Substitutions in a nanobody facing a PemK/MazF family toxin

The starting design was a 118-residue nanobody, modelled against a bacterial type II toxin-antitoxin system toxin of the PemK/MazF family. Every structure here was computed, and every effect on binding was judged from a predicted interface, not measured.

Target sequence: MLIKRGGVVRVYFPNSDLISSKRRPALVVQADNLATGLPQVLLALITSNLNRANHSSRVFIKLNTDEGRASGLRTDSIIMTDNIVTVLETEIDSIFGRLPDMQAVNDALRHSFGLNEAVEDFENGKSN

Starting nanobody: QVQLQESGGGLVQAGGSLRLSCAASGYTSRIALVGWYRQAPGKEREFVAAIQSNGSTDYADSVKGRFTISRDNAKNTVYLQMNSLKPEDTAVYYCAAFLYDDYDFDYWGQGTQVTVSS

In silico complex, binder last:
């Protein structure tokens, strides 16, 4: 199974009871060819709970769009870049879609990790 | 688990109408979306229409303005009203249910044949 950035995957994820699990959708956000030597993948979780929308860390995917169709998602969904997990490659049981344009996700990741502030400091162009 | 049963298919002349029903039973409180899909002989299954639990509806371009999806929550039933039928609408129609945040299962009915004669 070739796992690449922008892939939409189904992954085993434990339920809150820590005894059972279910397969959930997630987006591969790990850089291609990261080569850490570990059989792990960085994912952003995806939810159908639309109350999670309307935040700079979140990306809404509307089902009836070219993007939604390419994603293979089953419902209108939210990509949560504030909900990053590392899973084993063996926990990913399928790749069922792709996000063709990662720009919104990249912007959301920068927000979630506090990387936009460095751009503002650089824009001033001054050292003290 | 969820069981889905389609009904309402049949033979109809072009320009006619049919109403398909998809009755859901079992563990229905977790259903996020019910959709209709169709498959003509020798073709891949294609999306027709869907209704989400929040009431949002979506349609394939080929059926917009002719088909209407609706829901009766008291009966756990989703309907597809098909008007102005064309021979190109001939297919086996399947309903499917997808759950909130749970991609372990997708639930499908057995299919109902719709045949539109010219």
């Amino acid at each position: 199974m070739l796992i690449k950035r922008g892939g939409v995957v189904r992954v085993y994820f434990p339920n809150s009871d820590l005894i059972s699990s279910k397969r959930r959708p997630a987006l591969v956000v790990q850089a291609d060819n990261l080569a850490t030597g570990l059989p792990q993948v960085l994912l952003a979780l995806i939810t159908s709970n639309l109350n999670r929308a309307n935040h700079s860390s979140r990306v809404f995917i509307k089902l009836n769009t070219d993007e939604g169709r390419a994603s293979g998602l089953r419902t209108d969904s939210i990509i949560m870049t504030d909900n990053i997990v590392t899973v084993l490659e063996t926990e990913i049981d399928s790749i069922f879609g792709r996000l063709p344009d990662m720009q919104a996700v990249n912007d959301a990741l920068r927000h979630s990790f506090g990387l936009n502030e460095a751009v503002e400091d650089f824009e001033n162009g001054k050292s003290n | 688990q969820v069981q889905l049963q389609e009904s309402g298919g049949g033979l109809v002349q072009a320009g006619g109408s049919l109403r398909l029903s998809c009755a859901a039973s079992g563990y229905t409180s977790r259903i996020a979306l019910v959709g209709w899909y169709r498959q003509a002989p020798g073709k891949e299954r294609e999306f027709v229409a869907a209704i989400q639990s929040n009431g949002s509806t979506d349609y394939a371009d080929s059926v917009k303005g002719r088909f209407t999806i609706s829901r009766d929550n008291a009966k756990n039933t989703v309907y597809l009203q098909m008007n102005s039928l064309k021979p190109e609408d001939t297919a086996v129609y399947y309903c499917a249910a997808f759950l909130y945040d749970d991609y372990d299962f997708d639930y499908w009915g057995q299919g109902t044949q719709v045949t539109v004669s010219s």

Numbering is sequential along each chain, not an antibody scheme. The nanobody's third binding loop, CDR3, lay across the target's basic Arg10, Lys22, Arg23, Arg24 and Arg74 and reached Thr47 and Ser48. From CDR2, Gln52 hydrogen-bonded to the target's Asp76. Below, substituted residues are always the binder's, and the partners they touched are the target's.

The first round changed serine 56 to tyrosine, aspartate 101 to tyrosine, aspartate 102 to glutamate and phenylalanine 105 to glutamate. Ser56 had grazed Lys62, Asp101 had hydrogen-bonded to Thr47 and Ser48, Asp102 had touched Lys22, and Phe105's backbone had bonded to Arg74. In silico, affinity fell sharply. No reliable pose emerged, perhaps because a bulky ring could not reproduce Asp101's hydrogen bonds.

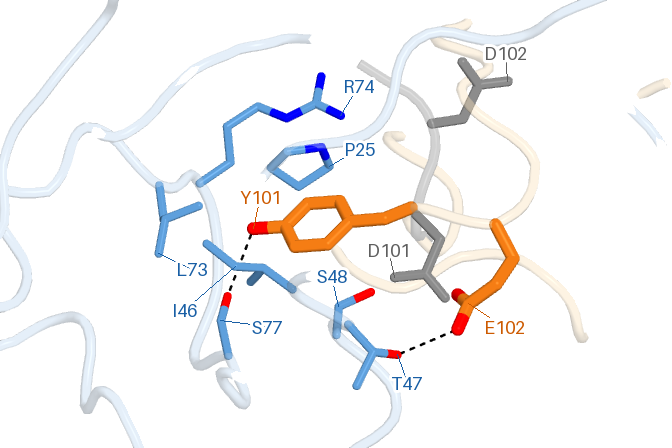
Aspartate 101 to tyrosine and aspartate 102 to glutamate near Thr47, Ser48 and Arg74, with old side chains gray, new ones orange and target residues blue. Only one of the repeated predictions is pictured each time, with dashes for its possible hydrogen bonds; only those that persist from model to model count as bonds in the text.

Round two, again from the start, changed phenylalanine 98 to tryptophan and aspartate 101 to glutamate. Phe98 had rested on Arg74, and Asp101 on Arg24 and Thr47. The pair made the binder far less sticky in the model, which could not place it with confidence. Glutamate kept the charge, so extra length or the larger ring may have been responsible.

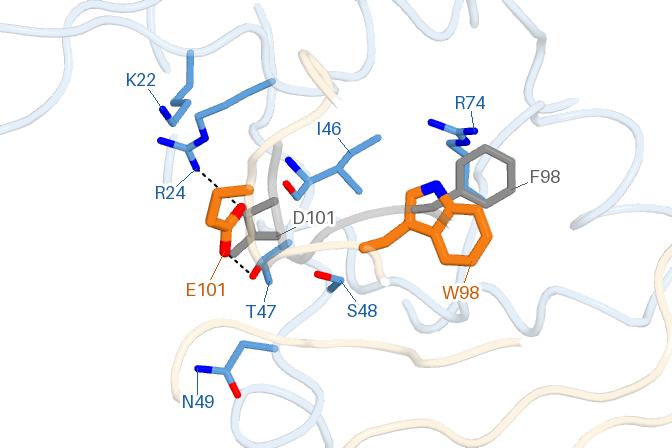
Aspartate 101 to glutamate and phenylalanine 98 to tryptophan near Thr47, Ser48 and Arg74.

Round three changed arginine 30 to asparagine, aspartate 58 to arginine and tyrosine 103 to asparagine. Arg30 and Asp58 had sat near like charges, Lys22 and Asp76 respectively, while Tyr103 lay against Arg10, Pro25, Arg74 and Phe96. The combination severely impaired predicted binding and left the pose uncertain. Losing the ring's broad contact probably outweighed any relief of repulsion.

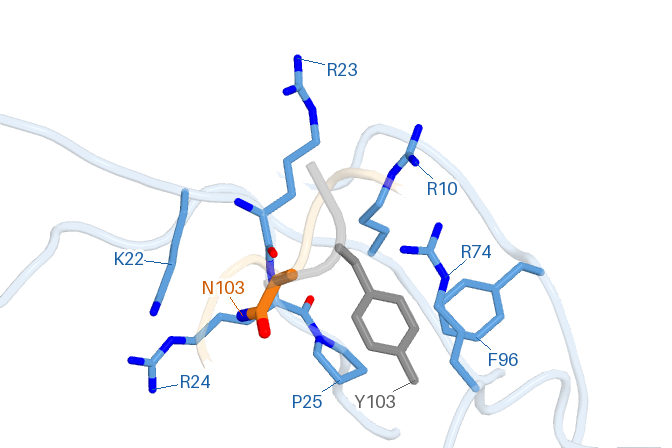
Tyrosine 103 to asparagine near Arg10, Pro25 and Phe96.

Round four changed phenylalanine 98 to leucine and tyrosine 103 to proline. Both rings had touched Arg74, and Tyr103 had also hydrogen-bonded to Arg10, Arg23 and Arg74. Predicted binding improved, making this the running best. Leu98 reached Arg74 and Thr75, and Pro103, without those hydrogen bonds, nestled against Arg10, Arg23, Arg24, Pro25 and Phe96. The binder's Asp104 gave up some contact with Lys22 and Arg23 but added a salt bridge to Arg10. Proline may have stiffened the loop while preserving nonpolar contact, although neither substitution was tested alone.

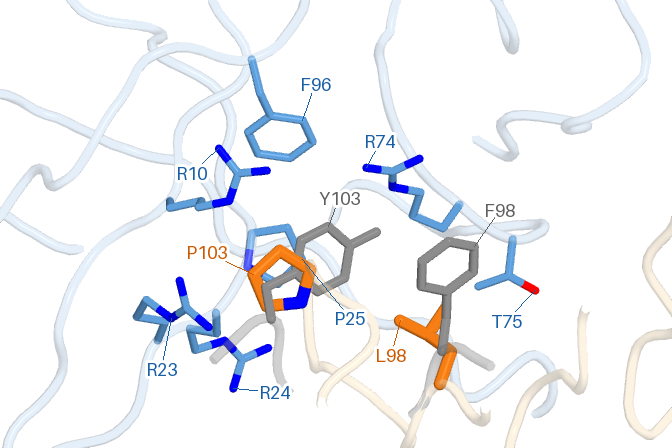
Tyrosine 103 to proline and phenylalanine 98 to leucine near Pro25, Phe96, Arg74 and Thr75.

Round five changed leucine 33 to valine, aspartate 58 to asparagine, aspartate 104 to methionine and phenylalanine 105 to leucine. Leu33 had touched Thr75, Asp58 had brushed Asn64, Asp104 had paired with Arg10 and Arg23, and Phe105 had leaned on Arg74. The variant was predicted to perform far worse than the running best and had no dependable pose. Methionine's inability to form salt bridges was a plausible cause.

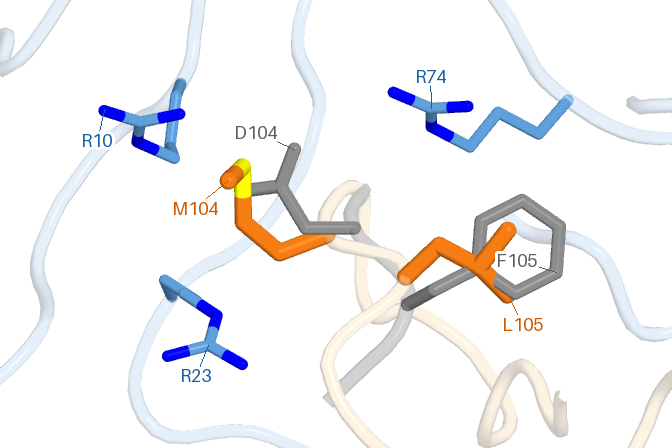
Aspartate 104 to methionine and phenylalanine 105 to leucine near Arg10, Arg23 and Arg74.

Round six changed leucine 33 to tryptophan, aspartate 58 to asparagine, leucine 98 to proline and proline 103 to serine. The leucines had met Thr75, Asp58 had skimmed Asn64, and Pro103 had sat against Pro25 and Phe96. With these introduced, modelled binding weakened greatly and the placement became unclear. Serine offered less nonpolar surface, and proline at 98 may have distorted the loop.

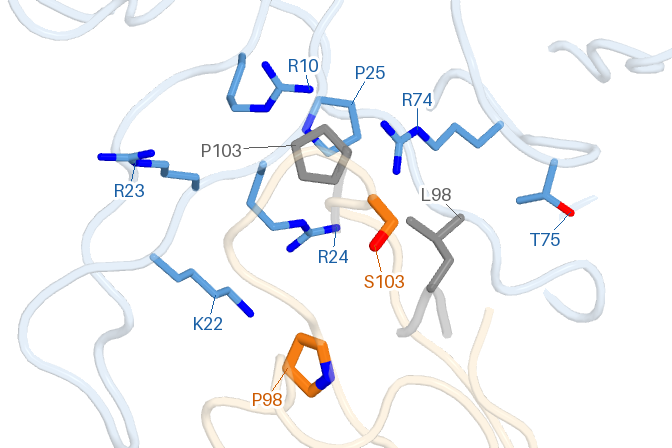
Proline 103 to serine and leucine 98 to proline near Pro25, Arg74 and Thr75.

Round seven changed tyrosine 100 to phenylalanine, aspartate 101 to asparagine, aspartate 104 to arginine and aspartate 106 to leucine. Tyr100 and Asp101 had engaged Ser48, Asp104 had bridged Arg10 and Arg23, and Asp106 had no steady partner. Computed affinity dropped steeply, without a convincing pose. Removing acids and adding an arginine probably set the loop against the target's positive charge.

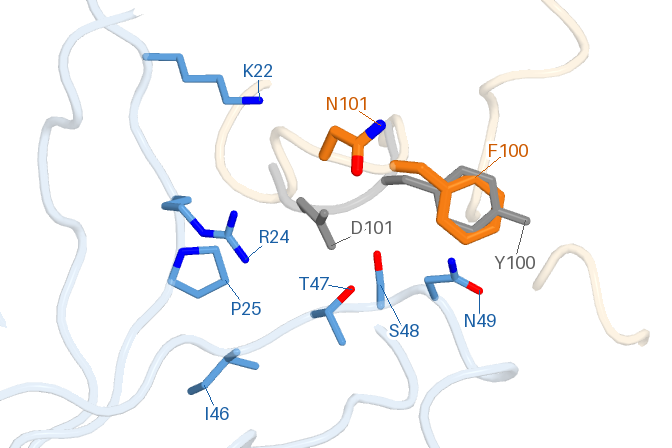
Aspartate 101 to asparagine and tyrosine 100 to phenylalanine near Arg24, Thr47 and Ser48.

Round eight changed leucine 99 to glycine, aspartate 101 to glutamate, proline 103 to aspartate and aspartate 104 to serine. Leu99 had grazed Ser48, while the others had held Thr47, Pro25 and Arg10, respectively. The binder was predicted to be much less sticky, and no clear pose formed. The loop's net charge was unchanged, suggesting that the placement of acids, or backbone shape, mattered too.

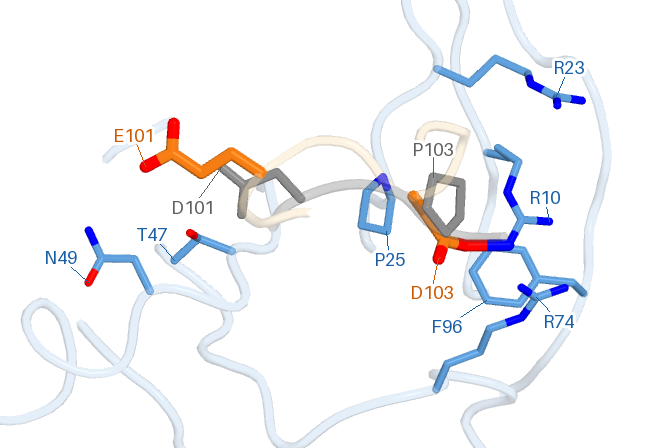
Aspartate 101 to glutamate and proline 103 to aspartate near Thr47, Pro25 and Phe96.

Round nine changed tyrosine 100 to glutamine and proline 103 to lysine, residues that had lain against Ser48 and the Pro25 patch respectively. Together they badly impaired computed binding, leaving no trustworthy pose. Lysine would have brought positive charge among arginines, a likely penalty.

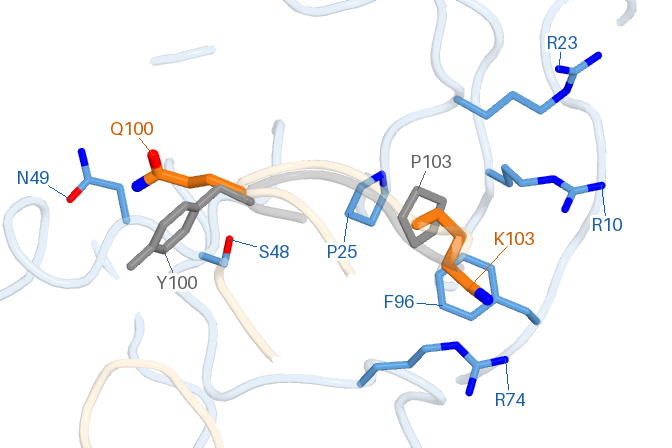
Proline 103 to lysine and tyrosine 100 to glutamine near Arg10, Arg23 and Ser48.

Round ten changed leucine 33 to alanine, valine 34 to isoleucine, asparagine 54 to serine and leucine 99 to glutamate. Leu33 had pressed on Thr75, Val34 had no steady partner, Asn54 had brushed Leu50 and Asp76, and Leu99 had skimmed Ser48. Modelled binding improved, and all four were carried forward. Contact with Thr75 thinned, but Glu99 formed a salt bridge with Lys22. That pairing was the most evident explanation, though it was not isolated.

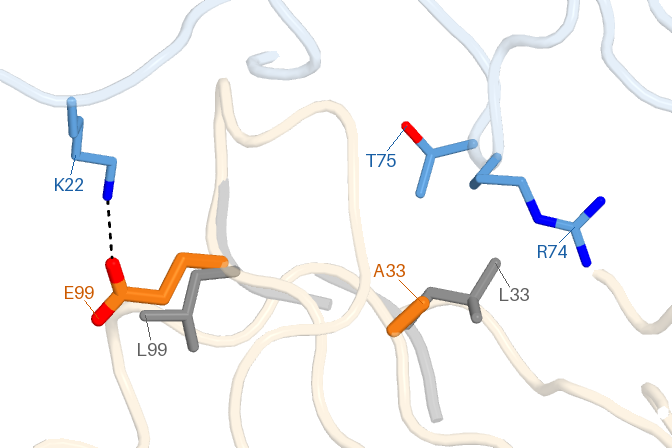
Leucine 33 to alanine and leucine 99 to glutamate near Thr75 and Lys22.

Round eleven changed serine 56 to threonine and threonine 57 to proline. Ser56 had lightly touched Asn64 and Asp76, and Thr57's backbone had bonded to Asn64. The variant was predicted to perform on par with the running best and was not kept. Pro57 retained the backbone bond, which may explain the tolerance. New contacts from the binder's Phe47 to Arg74 and Asp58 to Leu63 brought no evident gain.

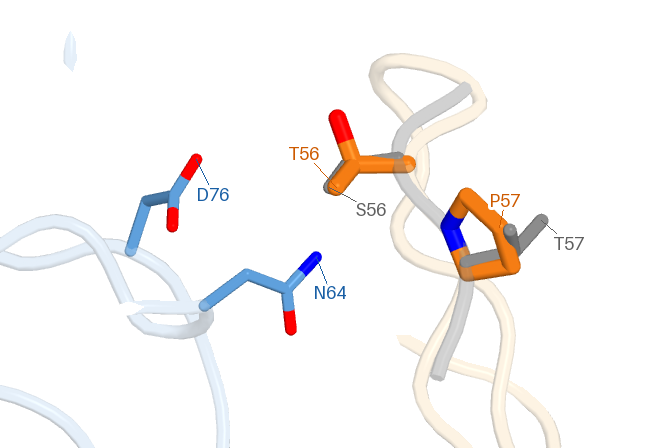
Serine 56 to threonine and threonine 57 to proline near Asn64 and Asp76.

Round twelve changed leucine 98 to isoleucine, glutamate 99 to glycine, tyrosine 100 to threonine and aspartate 102 to asparagine. Their partners had been Arg74, Lys22, Ser48 and, faintly, the stretch around Arg23. Introducing them greatly weakened predicted binding. Thr100 made backbone bonds to Thr47 and Ser48, and the binder's Asp104 gained a salt bridge to Arg74. However, the Lys22 bridge vanished and the binder's Asp101 lost much of its hold on Thr47 and Ser48, apparently a poor trade.

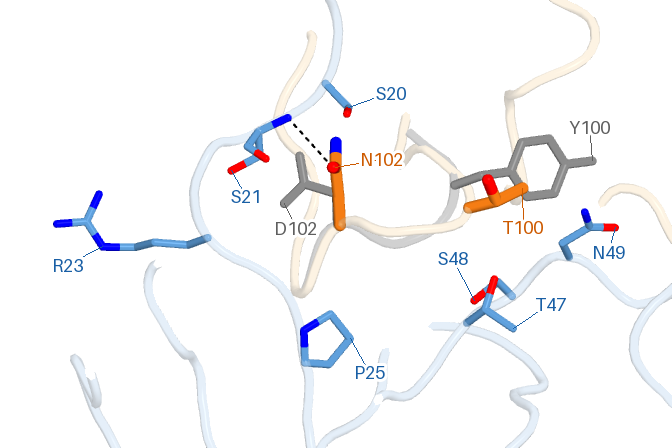
Tyrosine 100 to threonine and aspartate 102 to asparagine near Thr47, Ser48 and Arg23.

Round thirteen changed aspartate 102 to glutamate and aspartate 104 to tyrosine. Asp102 had been peripheral, whereas Asp104 had paired with Arg10 and Arg23. In silico, affinity fell heavily and the pose was unresolved. The lost salt bridges seemed the likelier cause.

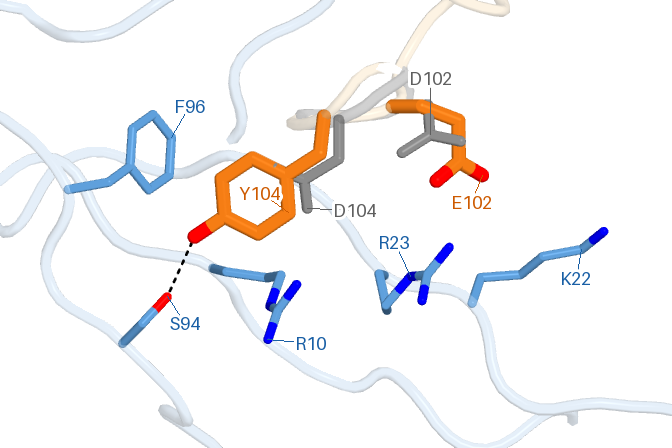
Aspartate 104 to tyrosine and aspartate 102 to glutamate near Arg10, Lys22 and Arg23.

Round fourteen changed arginine 30 to aspartate, leucine 98 to glutamine, tyrosine 100 to glutamine and aspartate 104 to tyrosine. Arg30 had no steady partner, while the others had met Arg74, Ser48 and the Arg10 and Arg23 pair. The modelled binder became far less sticky, with no settled position. An acid added elsewhere apparently could not offset the losses in CDR3.

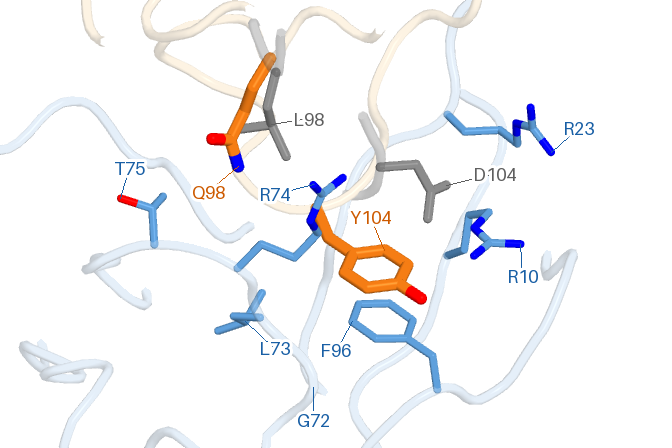
Aspartate 104 to tyrosine and leucine 98 to glutamine near Arg10, Arg23 and Arg74.

Round fifteen changed aspartate 101 to glutamine and proline 103 to glutamate. Asp101 had bonded to Arg24, Thr47 and Ser48, and Pro103 had covered Pro25 and Phe96. The pair strongly impaired predicted binding and yielded no credible pose. Shifting the acid probably sacrificed both polar and nonpolar fit.

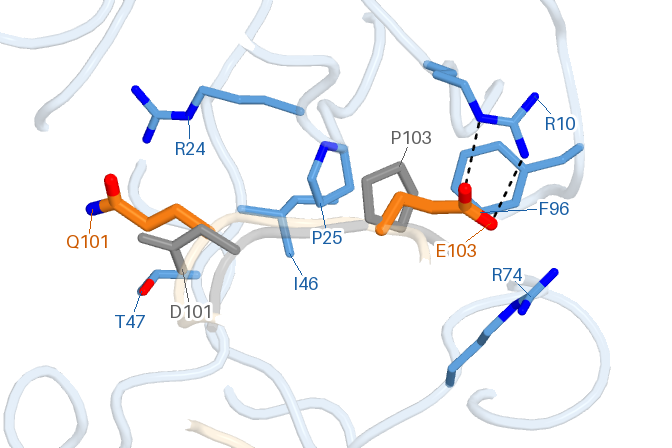
Aspartate 101 to glutamine and proline 103 to glutamate near Arg24, Thr47 and Phe96.

Round sixteen changed threonine 28 to isoleucine, aspartate 58 to glutamine and phenylalanine 105 to tyrosine. Thr28 had no steady partner, Asp58 had brushed Asn64, and Phe105 had rested on Arg74. Computed binding improved, giving a new running best. Gln58 lay against Leu63, Tyr105 stayed on Arg74, and the binder's Leu98 regained Thr75. A longer, neutral residue at 58 may have suited the neighborhood of Leu63 and Asp76, but credit could not be apportioned.

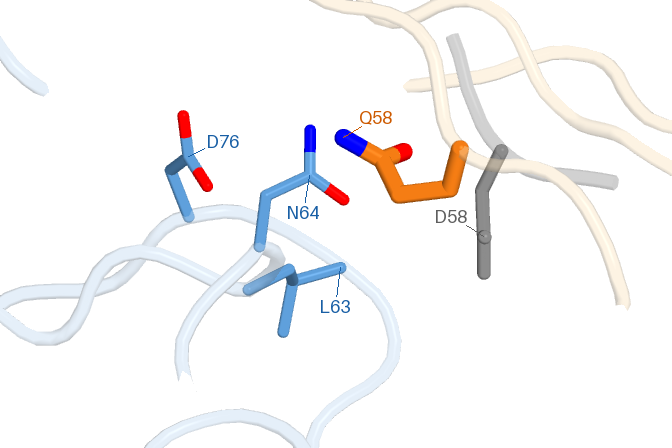
Aspartate 58 to glutamine near Leu63, Asn64 and Asp76.

Round seventeen changed aspartate 104 to threonine and tyrosine 105 to phenylalanine. Asp104 had bridged Arg10 and Arg23, and Tyr105 had leaned on Arg74. The variant was predicted to perform far worse than the running best. Phe105 kept its contact, while Thr104 managed only a hydrogen bond to Arg10. Since phenylalanine had served in earlier running bests, the missing charge was the probable cause.

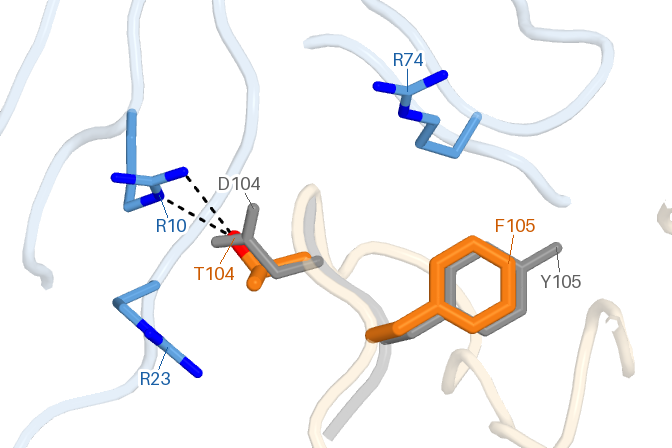
Aspartate 104 to threonine and tyrosine 105 to phenylalanine near Arg10, Arg23 and Arg74.

Round eighteen changed alanine 32 to tyrosine, threonine 57 to tryptophan and proline 103 to glutamate. Ala32 had grazed Ser48 and Thr75, Thr57 had bonded to Asn64, and Pro103 had fitted against Pro25 and Phe96. With these introduced, predicted binding weakened drastically and no firm pose remained. The large rings may have crowded the interface, or glutamate may have suited the nonpolar patch poorly.

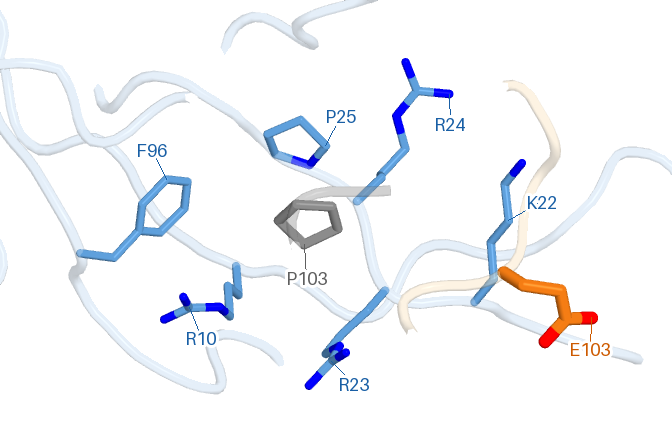
Proline 103 to glutamate near Arg10, Pro25 and Phe96.

The best design overall came from round sixteen and included the substitutions of rounds four and ten. Its modelled interface was confident, and its predicted binding far exceeded that of the start.

Final nanobody: QVQLQESGGGLVQAGGSLRLSCAASGYISRIAAIGWYRQAPGKEREFVAAIQSSGSTQYADSVKGRFTISRDNAKNTVYLQMNSLKPEDTAVYYCAALEYDDPDYDYWGQGTQVTVSS

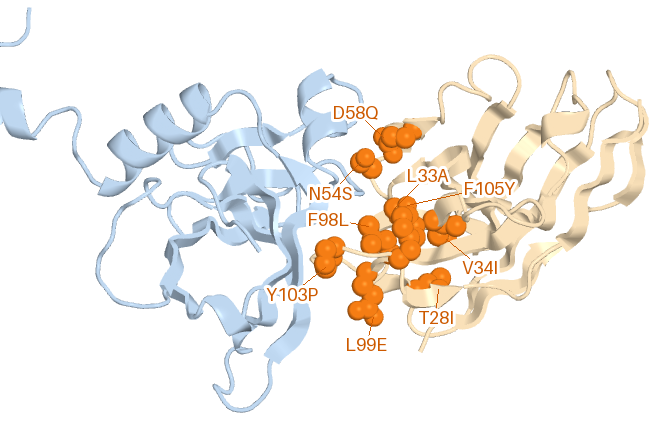
The whole final complex, with the target pale blue, the binder pale orange and side chains that differ from the start as orange spheres.

Against this target, the predictions favored precisely placed acids around a nonpolar ring: binder Asp101 for the target's Arg24, Thr47 and Ser48, Asp104 for Arg10 and Arg23, and Pro103 against Pro25 and Phe96. They also favored leucine at 98 and an aromatic residue at 105 beside Arg74, with Tyr100 on Ser48 and, in CDR2, Gln52 at Asp76, the backbone of 57 at Asn64 and Gln58 at Leu63. Glu99 accompanied a gain, though its bridge to Lys22 was not evident in the final model. The predictions argued against replacing either key aspartate, even with glutamate at 101, and against small polar or charged residues at 103, although each such substitution was tested only alongside others.